Interviewer: The target is a UPF0033 domain-containing protein from Sutterellaceae, possibly one domain of a longer chain. The binder is an antibody Fv, with heavy-chain residues marked H: and light-chain residues marked L:. Each chain is numbered straight along its sequence.
Target sequence: MEDLTVNSEIDTKGTKCPMPMLKTKKALAKMLSGEVLRILATDPHAEIDLKQFAQQTGHEFISSNLEDGVYVILMRRK
Starting design: VH: QVQLQESGPGLVKPSETLSLTCTVSGGSITDSYLQLTWIRQSPGKGLEWIGHIIHGGETYYNPSLKSRLTISIDTSKTQFSLKLSSVTAADTAIYYCVRNDLLTGEFIWGQGTMVTVSS VL: DIQMTQSPSSLSASVGDRVTITCQASQDKVDYLNWYQQKPGKAPKLLIYDTDSLQTGVPSRFSGSGSGTDFTFTISSLQPEDIATYFCQHLSSTSTAFGGGTKVEIK

The predicted pose of the binder on its target:
């Protein structure tokens, strides 16, 4: 996998729906088109919600990896 | 525009069940990003969260009310409801329903309905 | 459970003054912090969500800031129509709580 430059990161570990998605929306709104956001989450529903959020808004869902109980999710600002 | 309206009896006798319905017009109640909420306000307690229901029916309740509380959704009528059993005078308040649209950031409140618990 | 302590309970200021209201959480576990305005006989109106995000249609003289347990709401230049009671609200995944409110008056 090629390296991605991560432009911003938010930590939503320990929260449940709706918090990961709300924090993600706020963070993406402050970013420029094409920038990459890393989201840390422990709620498995966060992965599902963020995929749907990306599809409905036009942001890109890049990847999700589960590392030691933490979802490490990457999204790109449209 | 989305609008919320609370309805139900304004007077409830002690030990009975308080039952309120929130009717939502101009918007959905089934989108996965919605949080459908009940809040009440009284002079002695200010604003108090009662609980909320999300898509799929999962509920979260204020621990102080949980044993007496049911929140439910009726998608066919575009409504969500509150039942609070075994009421006392301490449950006298203005009751608000609130629709949080987490996708858009719109938090829409109903006008509120006064409920008095009295013999 | 997280409790919100809001200060002051009331204040009086002149038109054009900067007004500051604070909320302190009992624990450093606030996921979202909101600020509402409530006028007599009306439902609360959301002004600021998630600490510092301005709700659509809300004048830019309203702002919020803070982190951890300490949160601040500011009206940069008080206007006559800003007479109201203001509340903070913590919103978490499983609960929420409100501050006791701050009544703002014009002297």
How does this design sit?

Designer: Both chains meet a surface that mixes greasy residues with lysines. In the heavy chain's third loop, H:Leu102 rests on target Pro18 and Leu22, while H:Leu103 covers Phe53 and hydrogen-bonds to Lys25 through its backbone. On the light chain, L:Asp31 touches Met19 and L:Tyr32 touches Leu22. L:Asp50 and L:Asp52 form salt bridges with Lys26, and L:Asp50 adds a backbone hydrogen bond there. All of this is modelled: structures and binding outcomes alike are computational estimates from predicted interfaces, and nothing has been measured.

Interviewer: Take the first replacement, H:Tyr33His. What does the tyrosine do in the parent?

Designer: It sits in the first heavy loop and grazes target Met21, Gln52 and Gln56. The replacement is predicted to be neutral, so the parent stays. The histidine only brushes Pro18, and H:Leu103 loses Phe53. One weak set of contacts probably gives way to another.

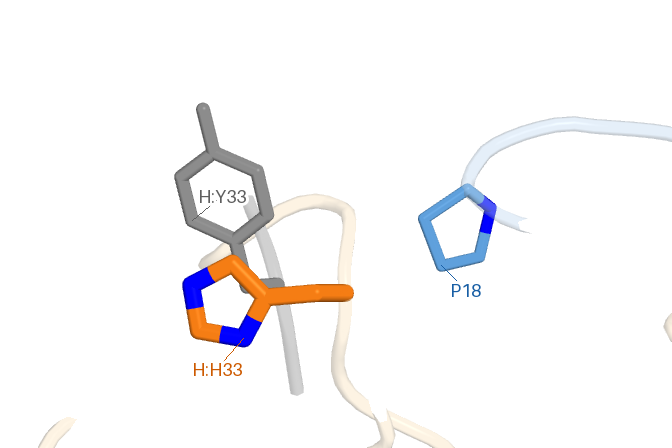
H:Tyr33His near target Pro18, with the old side chain gray, the new one orange and the target blue; the old binder is laid onto the new pose. The close-ups each come from a single predicted structure, whose polar contacts are dashed; only those that persist from model to model count as bonds in the text.

Interviewer: The next candidate pairs H:Leu102Val with L:Leu91Asp. What is at stake?

Designer: H:Leu102 covers Pro18 and Leu22, while L:Leu91, in the third light loop, lightly meets Met19. Predicted binding is about level with the parent, which is kept. Valine holds both old contacts and adds Met21. L:Asp91 rests on Met19, but L:Asp31 lets go of it. Valine is still greasy, which likely helps it keep its place.

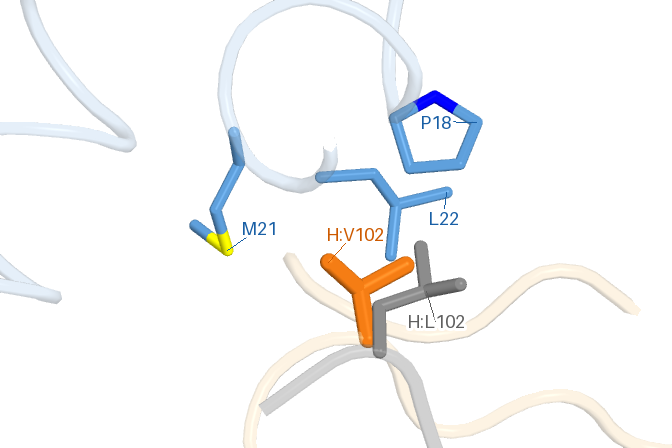
H:Leu102Val beside target Pro18, Met21 and Leu22.

Interviewer: Then H:Leu103Phe comes together with L:Asp50Val. Which contacts does that put in play?

Designer: H:Leu103 has its backbone bond to Lys25 and its contact with Phe53. L:Asp50 has the salt bridge, backbone hydrogen bond and packing at Lys26. The pair ranks about the same as the parent, and neither change is carried forward. Phenylalanine reaches Met21 and Phe53 without the Lys25 bond. Valine still touches Lys26 but, being uncharged, cannot form a salt bridge. L:Asp31 gains contact with Lys23, which may offset part of that loss.

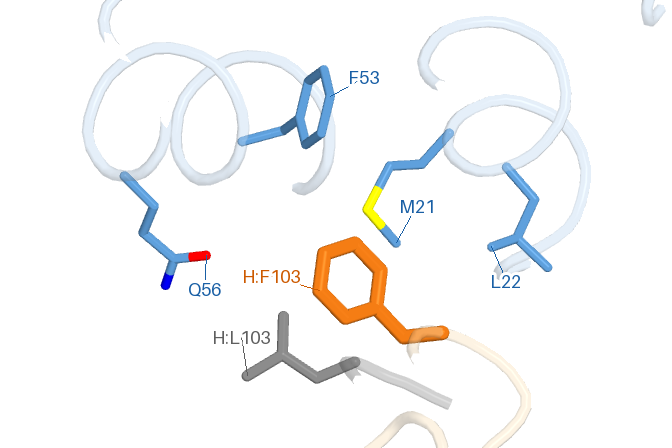
H:Leu103Phe near target Met21, Leu22, Phe53 and Gln56, with the old binder laid onto the new pose.

Interviewer: What about H:Leu102Ala on its own?

Designer: The leucine's contacts are again Pro18 and Leu22. Shortening it is predicted to be beneficial, and this candidate becomes the parent. Alanine touches Met21 and Leu22. Around it, H:Ser32 gains a hydrogen bond to Asp49, H:Leu103 reaches Gln56 and L:Ser53 meets Lys26, though H:Leu103 gives up its backbone bond to Lys25. The smaller side chain may let its neighbours settle closer.

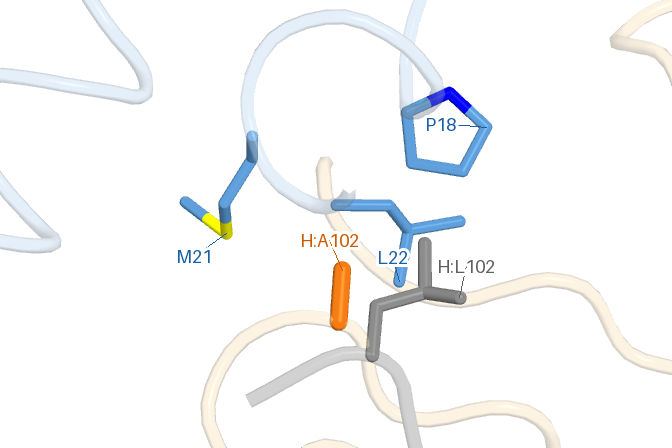
H:Leu102Ala beside target Pro18, Met21 and Leu22.

Interviewer: From that parent, H:Leu103Val is tried with L:Ser93Asp. What do the old residues hold?

Designer: H:Leu103 covers Phe53 and Gln56; L:Ser93, in the third light loop, touches Lys16. The pair is predicted to bind worse, so both are dropped. Valine keeps only Gln56, perhaps because it is shorter. L:Asp93 actually gains, touching Thr15, Lys16 and Met19 and hydrogen-bonding to the backbone of Lys16. Elsewhere L:Ser53 loses Lys26 and L:Leu91 loses Met19. The two effects cannot be separated.

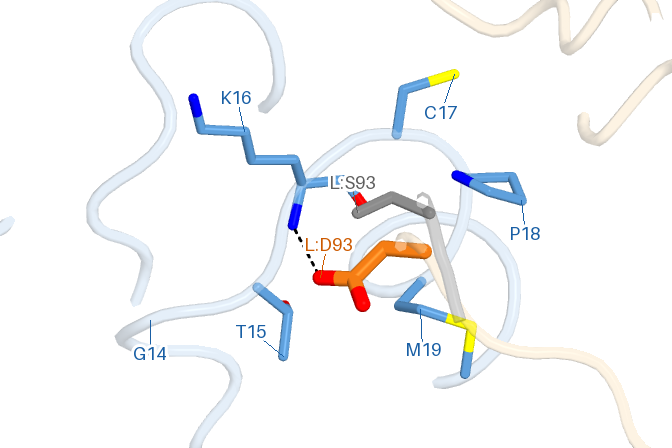
L:Ser93Asp among target residues Gly14 through Met19.

Interviewer: Now two tyrosines on the light chain: L:Asp50Tyr and L:Ser93Tyr.

Designer: In the parent, L:Asp50 forms salt bridges with both Lys23 and Lys26 and a backbone hydrogen bond to Lys26, while L:Ser93 touches Lys16. The predicted effect is strongly negative, and the parent stands. The model finds no reliable placement for this candidate, so there are no new contacts to read. Losing a negative charge between two lysines is a plausible part of the cause.

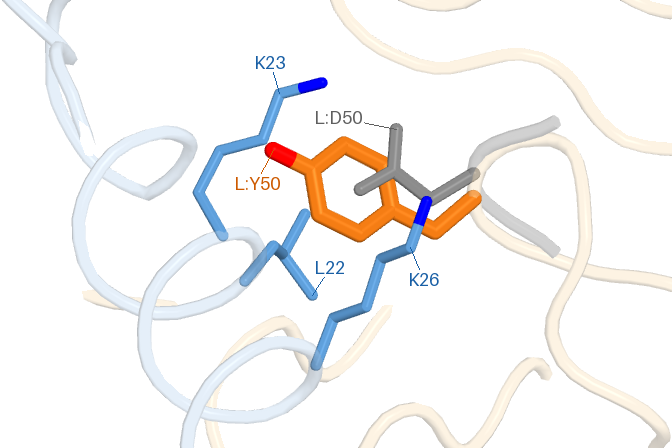
L:Asp50Tyr laid onto the parent's pose, with target Leu22, Lys23 and Lys26.

Interviewer: H:Tyr33Pro and L:Asp31Phe come next. What is each residue doing beforehand?

Designer: H:Tyr33 rests on Met21 and Gln52. L:Asp31 touches Thr15 and Met19, with a backbone hydrogen bond to Lys23. Together the replacements are predicted to diminish binding, and neither is kept. Proline retains Met21 but not Gln52; phenylalanine retains Thr15 and the backbone bond but not Met19. The H:Ser32 bond to Asp49 also disappears. Proline's smaller side chain may explain the lost reach, but the pair hides which change matters more.

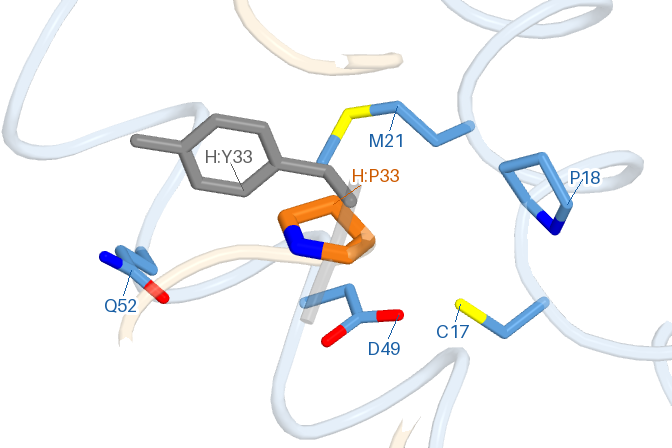
H:Tyr33Pro near target Cys17, Pro18, Met21, Asp49 and Gln52.

Interviewer: And H:Gln35Tyr with L:Thr51Gly?

Designer: H:Gln35 touches Pro18, and L:Thr51 only skims Lys26. This candidate ranks far lower than the parent, which remains in place. No dependable pose emerges, so the contacts offer no explanation. Tyrosine's extra bulk near Pro18 is one possible culprit, but the glycine was changed alongside it.

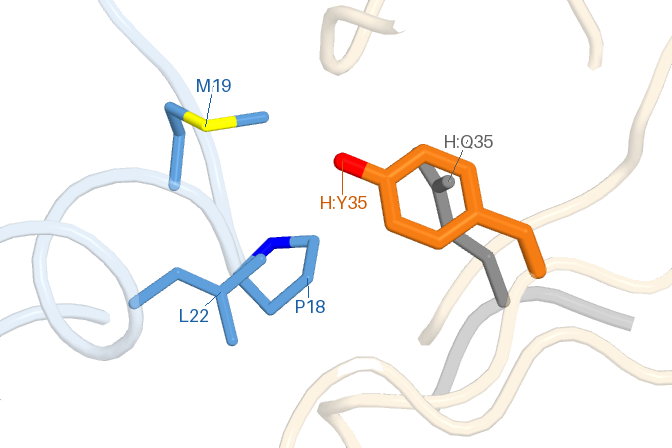
H:Gln35Tyr near target Pro18, Met19 and Leu22.

Interviewer: The following pair is H:Ser32Gly and L:Asp31Met.

Designer: H:Ser32 hydrogen-bonds to Asp49, and L:Asp31 has Thr15, Met19 and the backbone bond to Lys23. The drop in predicted binding is large, so the parent is unchanged. Once more the modelled interface is too uncertain to describe. Glycine has no side chain with which to replace serine's hydrogen bond, which may contribute.

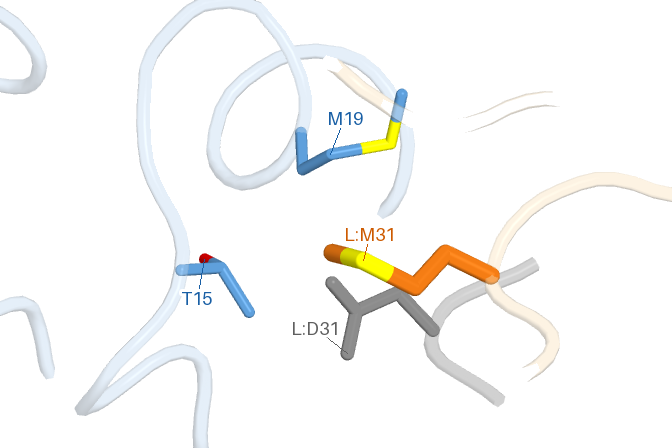
L:Asp31Met near target Thr15 and Met19.

Interviewer: What happens with H:Tyr60Lys and L:Tyr32Ala?

Designer: H:Tyr60, in the second heavy loop, has no lasting contact with the target. L:Tyr32 lies against Met19 and Leu22. Combined, the replacements are predicted to be severely deleterious, and the parent carries on. The pose is again unreliable. Alanine removes most of a contacting side chain, but the lysine changes too, so the cause stays open.

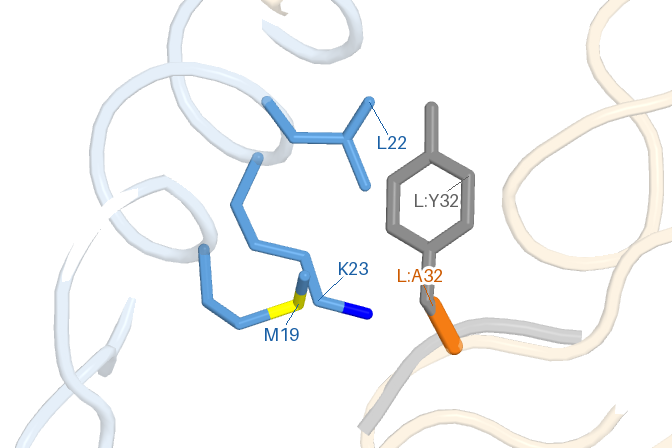
L:Tyr32Ala near target Met19, Leu22 and Lys23.

Interviewer: A single replacement now: L:Thr94Asp.

Designer: L:Thr94 sits in the third light loop without a steady target contact. Even so, the aspartate is predicted to bind worse, and the parent holds. It makes no steady contact either. The one recorded loss is L:Ser53 leaving Lys26, which hardly accounts for the result.

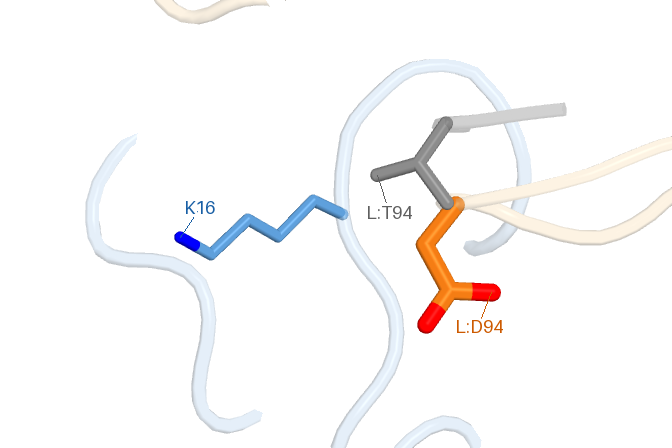
L:Thr94Asp, drawn with target Lys16.

Interviewer: Then three at once: H:Gln35Met, L:Asp31Ala and L:Thr94Ser.

Designer: H:Gln35 touches Pro18, L:Asp31 touches Thr15 and Met19 with its backbone bond to Lys23, and L:Thr94 touches nothing steadily. The trio ranks lower, and none of it is adopted. Methionine stays on Pro18, while alanine keeps only the backbone bond. H:Tyr33 gains Asp49 and H:Glu58 gains a salt bridge with Lys16, yet L:Ser53 and L:Leu91 lose their contacts. Alanine's small size probably explains its lost packing, but not necessarily the whole outcome.

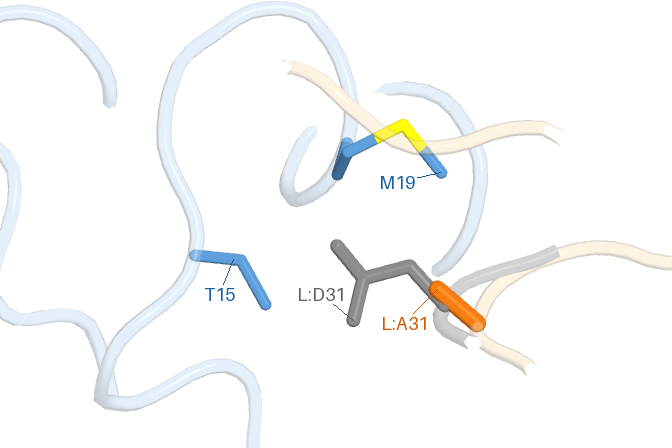
L:Asp31Ala near target Thr15 and Met19.

Interviewer: How about H:Ser32Phe with H:Leu103Met?

Designer: H:Ser32 offers its hydrogen bond to Asp49, and H:Leu103 covers Phe53 and Gln56. The predicted effect is negative, and the parent is retained. Oddly, both newcomers touch more: phenylalanine meets Met21, Asp49 and Gln52, and methionine adds Met21. However, H:Ala102 loses Met21 and L:Asp31 loses Met19. The bulky phenylalanine may disturb its surroundings, though this pair can't prove it.

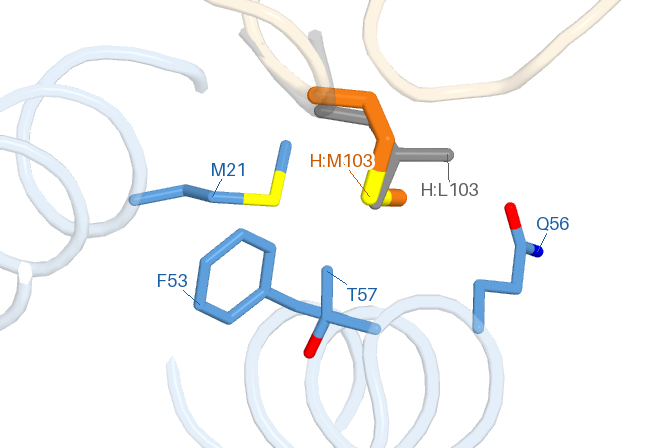
H:Leu103Met near target Met21, Phe53, Gln56 and Thr57.

Interviewer: Next, a heavy-chain trio: H:Ser32Leu, H:Tyr33Phe and H:Thr104Pro.

Designer: H:Ser32 bonds to Asp49, H:Tyr33 rests on Met21 and Gln52, and H:Thr104 just reaches Lys25. Predicted binding falls sharply, leaving the parent as it was. The model cannot place the interface with any confidence. Leucine cannot make serine's side-chain hydrogen bond, which may be one factor among three.

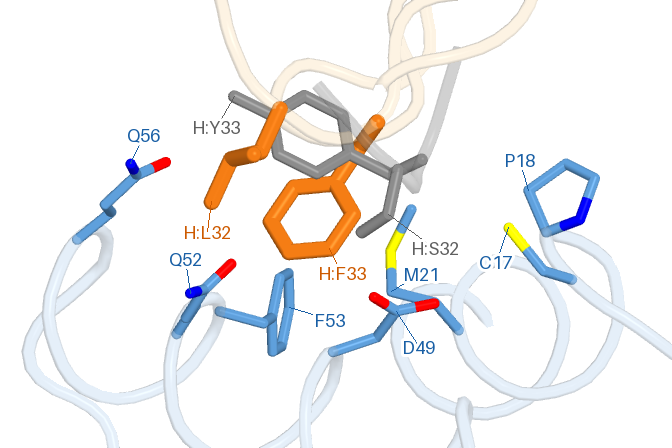
H:Ser32Leu and H:Tyr33Phe near target Cys17, Pro18, Met21, Asp49, Gln52, Phe53 and Gln56.

Interviewer: H:Leu103Met returns, this time with H:Gly105Thr. What is there before?

Designer: H:Leu103 covers Phe53 and Gln56, and H:Gly105 barely meets Lys25. This pair is predicted to boost binding and becomes the new parent. Methionine spans Met21, Gln52, Phe53 and Gln56, and its backbone bonds to Lys25. H:Thr105 hydrogen-bonds to Lys25 too, something a glycine side chain cannot do. There are costs, including L:Asp50's salt bridge with Lys23. The gain belongs to the pair.

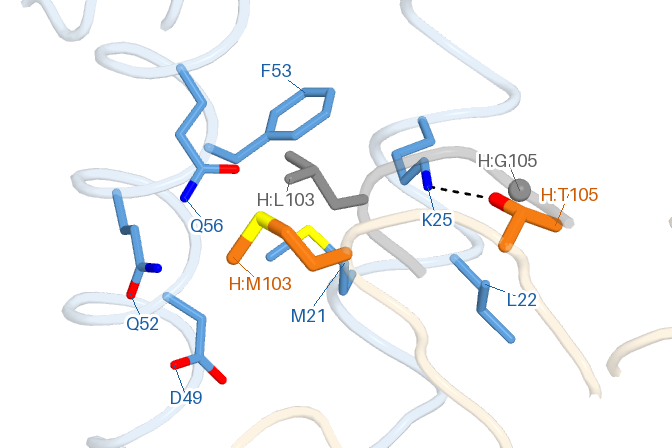
H:Leu103Met and H:Gly105Thr near target Met21, Leu22, Lys25, Asp49, Gln52, Phe53 and Gln56.

Interviewer: Building on that, H:Gln35Met, H:Gly57Glu and H:Asn100Leu go in together.

Designer: H:Gln35 touches Pro18; H:Gly57 and H:Asn100 have no steady contact. The trio ranks higher, and all three replacements are carried forward. Methionine keeps Pro18, leucine now joins it there, and H:Glu57 grazes His45. L:Asp50 regains its salt bridge with Lys23, while H:Glu58 loses Lys16. Greasy side chains suit a proline, a likely part of the benefit.

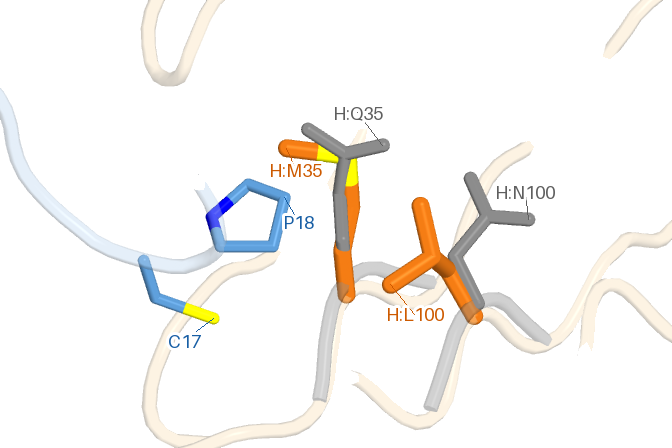
H:Gln35Met and H:Asn100Leu beside target Cys17 and Pro18.

Interviewer: What of H:Ser32Asp with L:Asp50Tyr?

Designer: H:Ser32 touches His45 and hydrogen-bonds to Asp49; L:Asp50 holds Lys23 and Lys26 with salt bridges, plus its backbone bond to Lys26. The candidate is predicted to bind far worse, so the parent survives. H:Asp32 bonds to His45 but brings a second negative charge close to Asp49. L:Tyr50 still touches both lysines and keeps the backbone bond, without the salt bridges. Both charge changes look unfavorable.

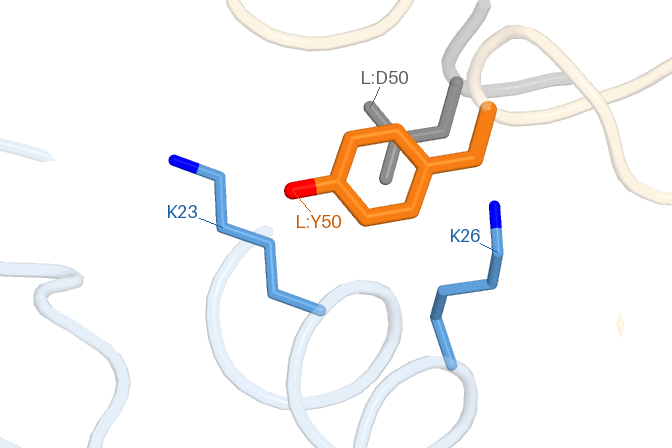
L:Asp50Tyr beside target Lys23 and Lys26.

Interviewer: And H:Leu34Val with L:Tyr32Asn?

Designer: H:Leu34 scarcely meets Cys17, and L:Tyr32 lies on Met19 and Leu22. The pair is predicted to be beneficial and replaces the parent. Valine is as marginal as leucine was. Asparagine keeps Met19 but drops Leu22, H:Ala102 also leaves Leu22, and H:Met35 gains Cys17. Those contacts don't clearly explain the improvement.

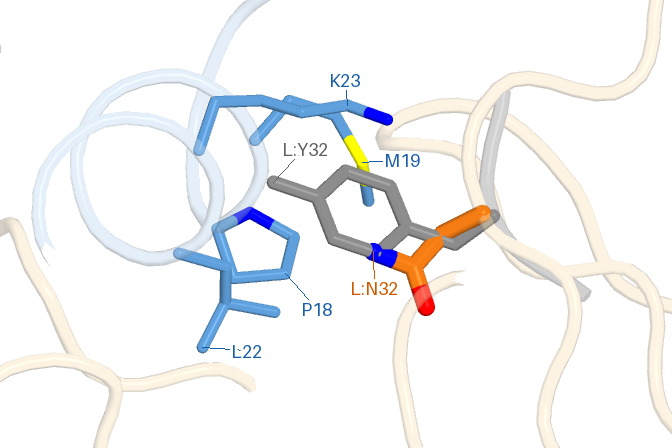
L:Tyr32Asn near target Pro18, Met19, Leu22 and Lys23.

Interviewer: So where does the series end?

Designer: That last candidate is the overall best, predicted to bind far better than the starting design, with a confidently modelled interface.
Final design: VH: QVQLQESGPGLVKPSETLSLTCTVSGGSITDSYVMLTWIRQSPGKGLEWIGHIIHGEETYYNPSLKSRLTISIDTSKTQFSLKLSSVTAADTAIYYCVRLDAMTTEFIWGQGTMVTVSS VL: DIQMTQSPSSLSASVGDRVTITCQASQDKVDNLNWYQQKPGKAPKLLIYDTDSLQTGVPSRFSGSGSGTDFTFTISSLQPEDIATYFCQHLSSTSTAFGGGTKVEIK

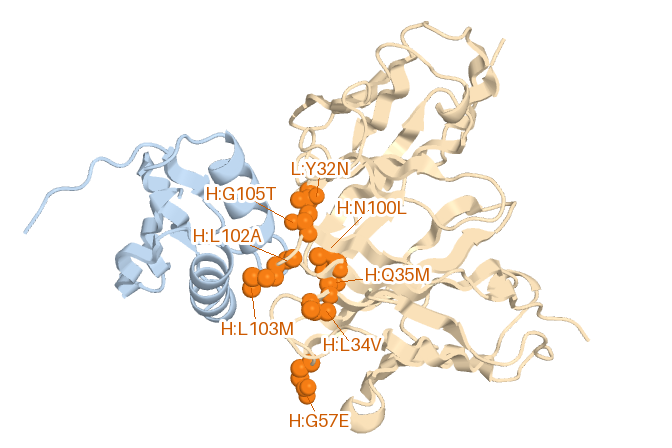
The whole final complex, target pale blue and binder pale orange, with side chains that differ from the start as orange spheres.

Interviewer: What does this target want from a binder?

Designer: The predictions favor negative charge facing the lysines. L:Asp50 and L:Asp52 bridge Lys26, and L:Asp50 also reaches Lys23. Tyrosine at L:50 appears only in pairs that fall far behind, while valine appears in a neutral one, so the charge looks useful rather than proven essential.

In the third heavy loop, a small residue at H:102 is the clearest lesson, since alanine wins alone. At H:103, a long, flexible methionine covers Met21, Gln52, Phe53 and Gln56, but it succeeds beside H:Thr105 and fails beside H:Phe32, so context matters. H:Leu100 and H:Met35 suit the greasy patch at Pro18, though methionine also appears in a losing trio.

Keep H:Ser32, small and polar, near Asp49 and His45: glycine, phenylalanine, leucine and aspartate all sit in losing combinations. L:Asp31 also deserves caution, as phenylalanine, methionine and alanine fare no better, though never tested alone. At L:32, asparagine belongs to a winning pair and alanine to a losing one, so size alone is no guide. Finally, avoid aspartate at L:94, which is predicted to hurt by itself, even without a steady contact to explain why.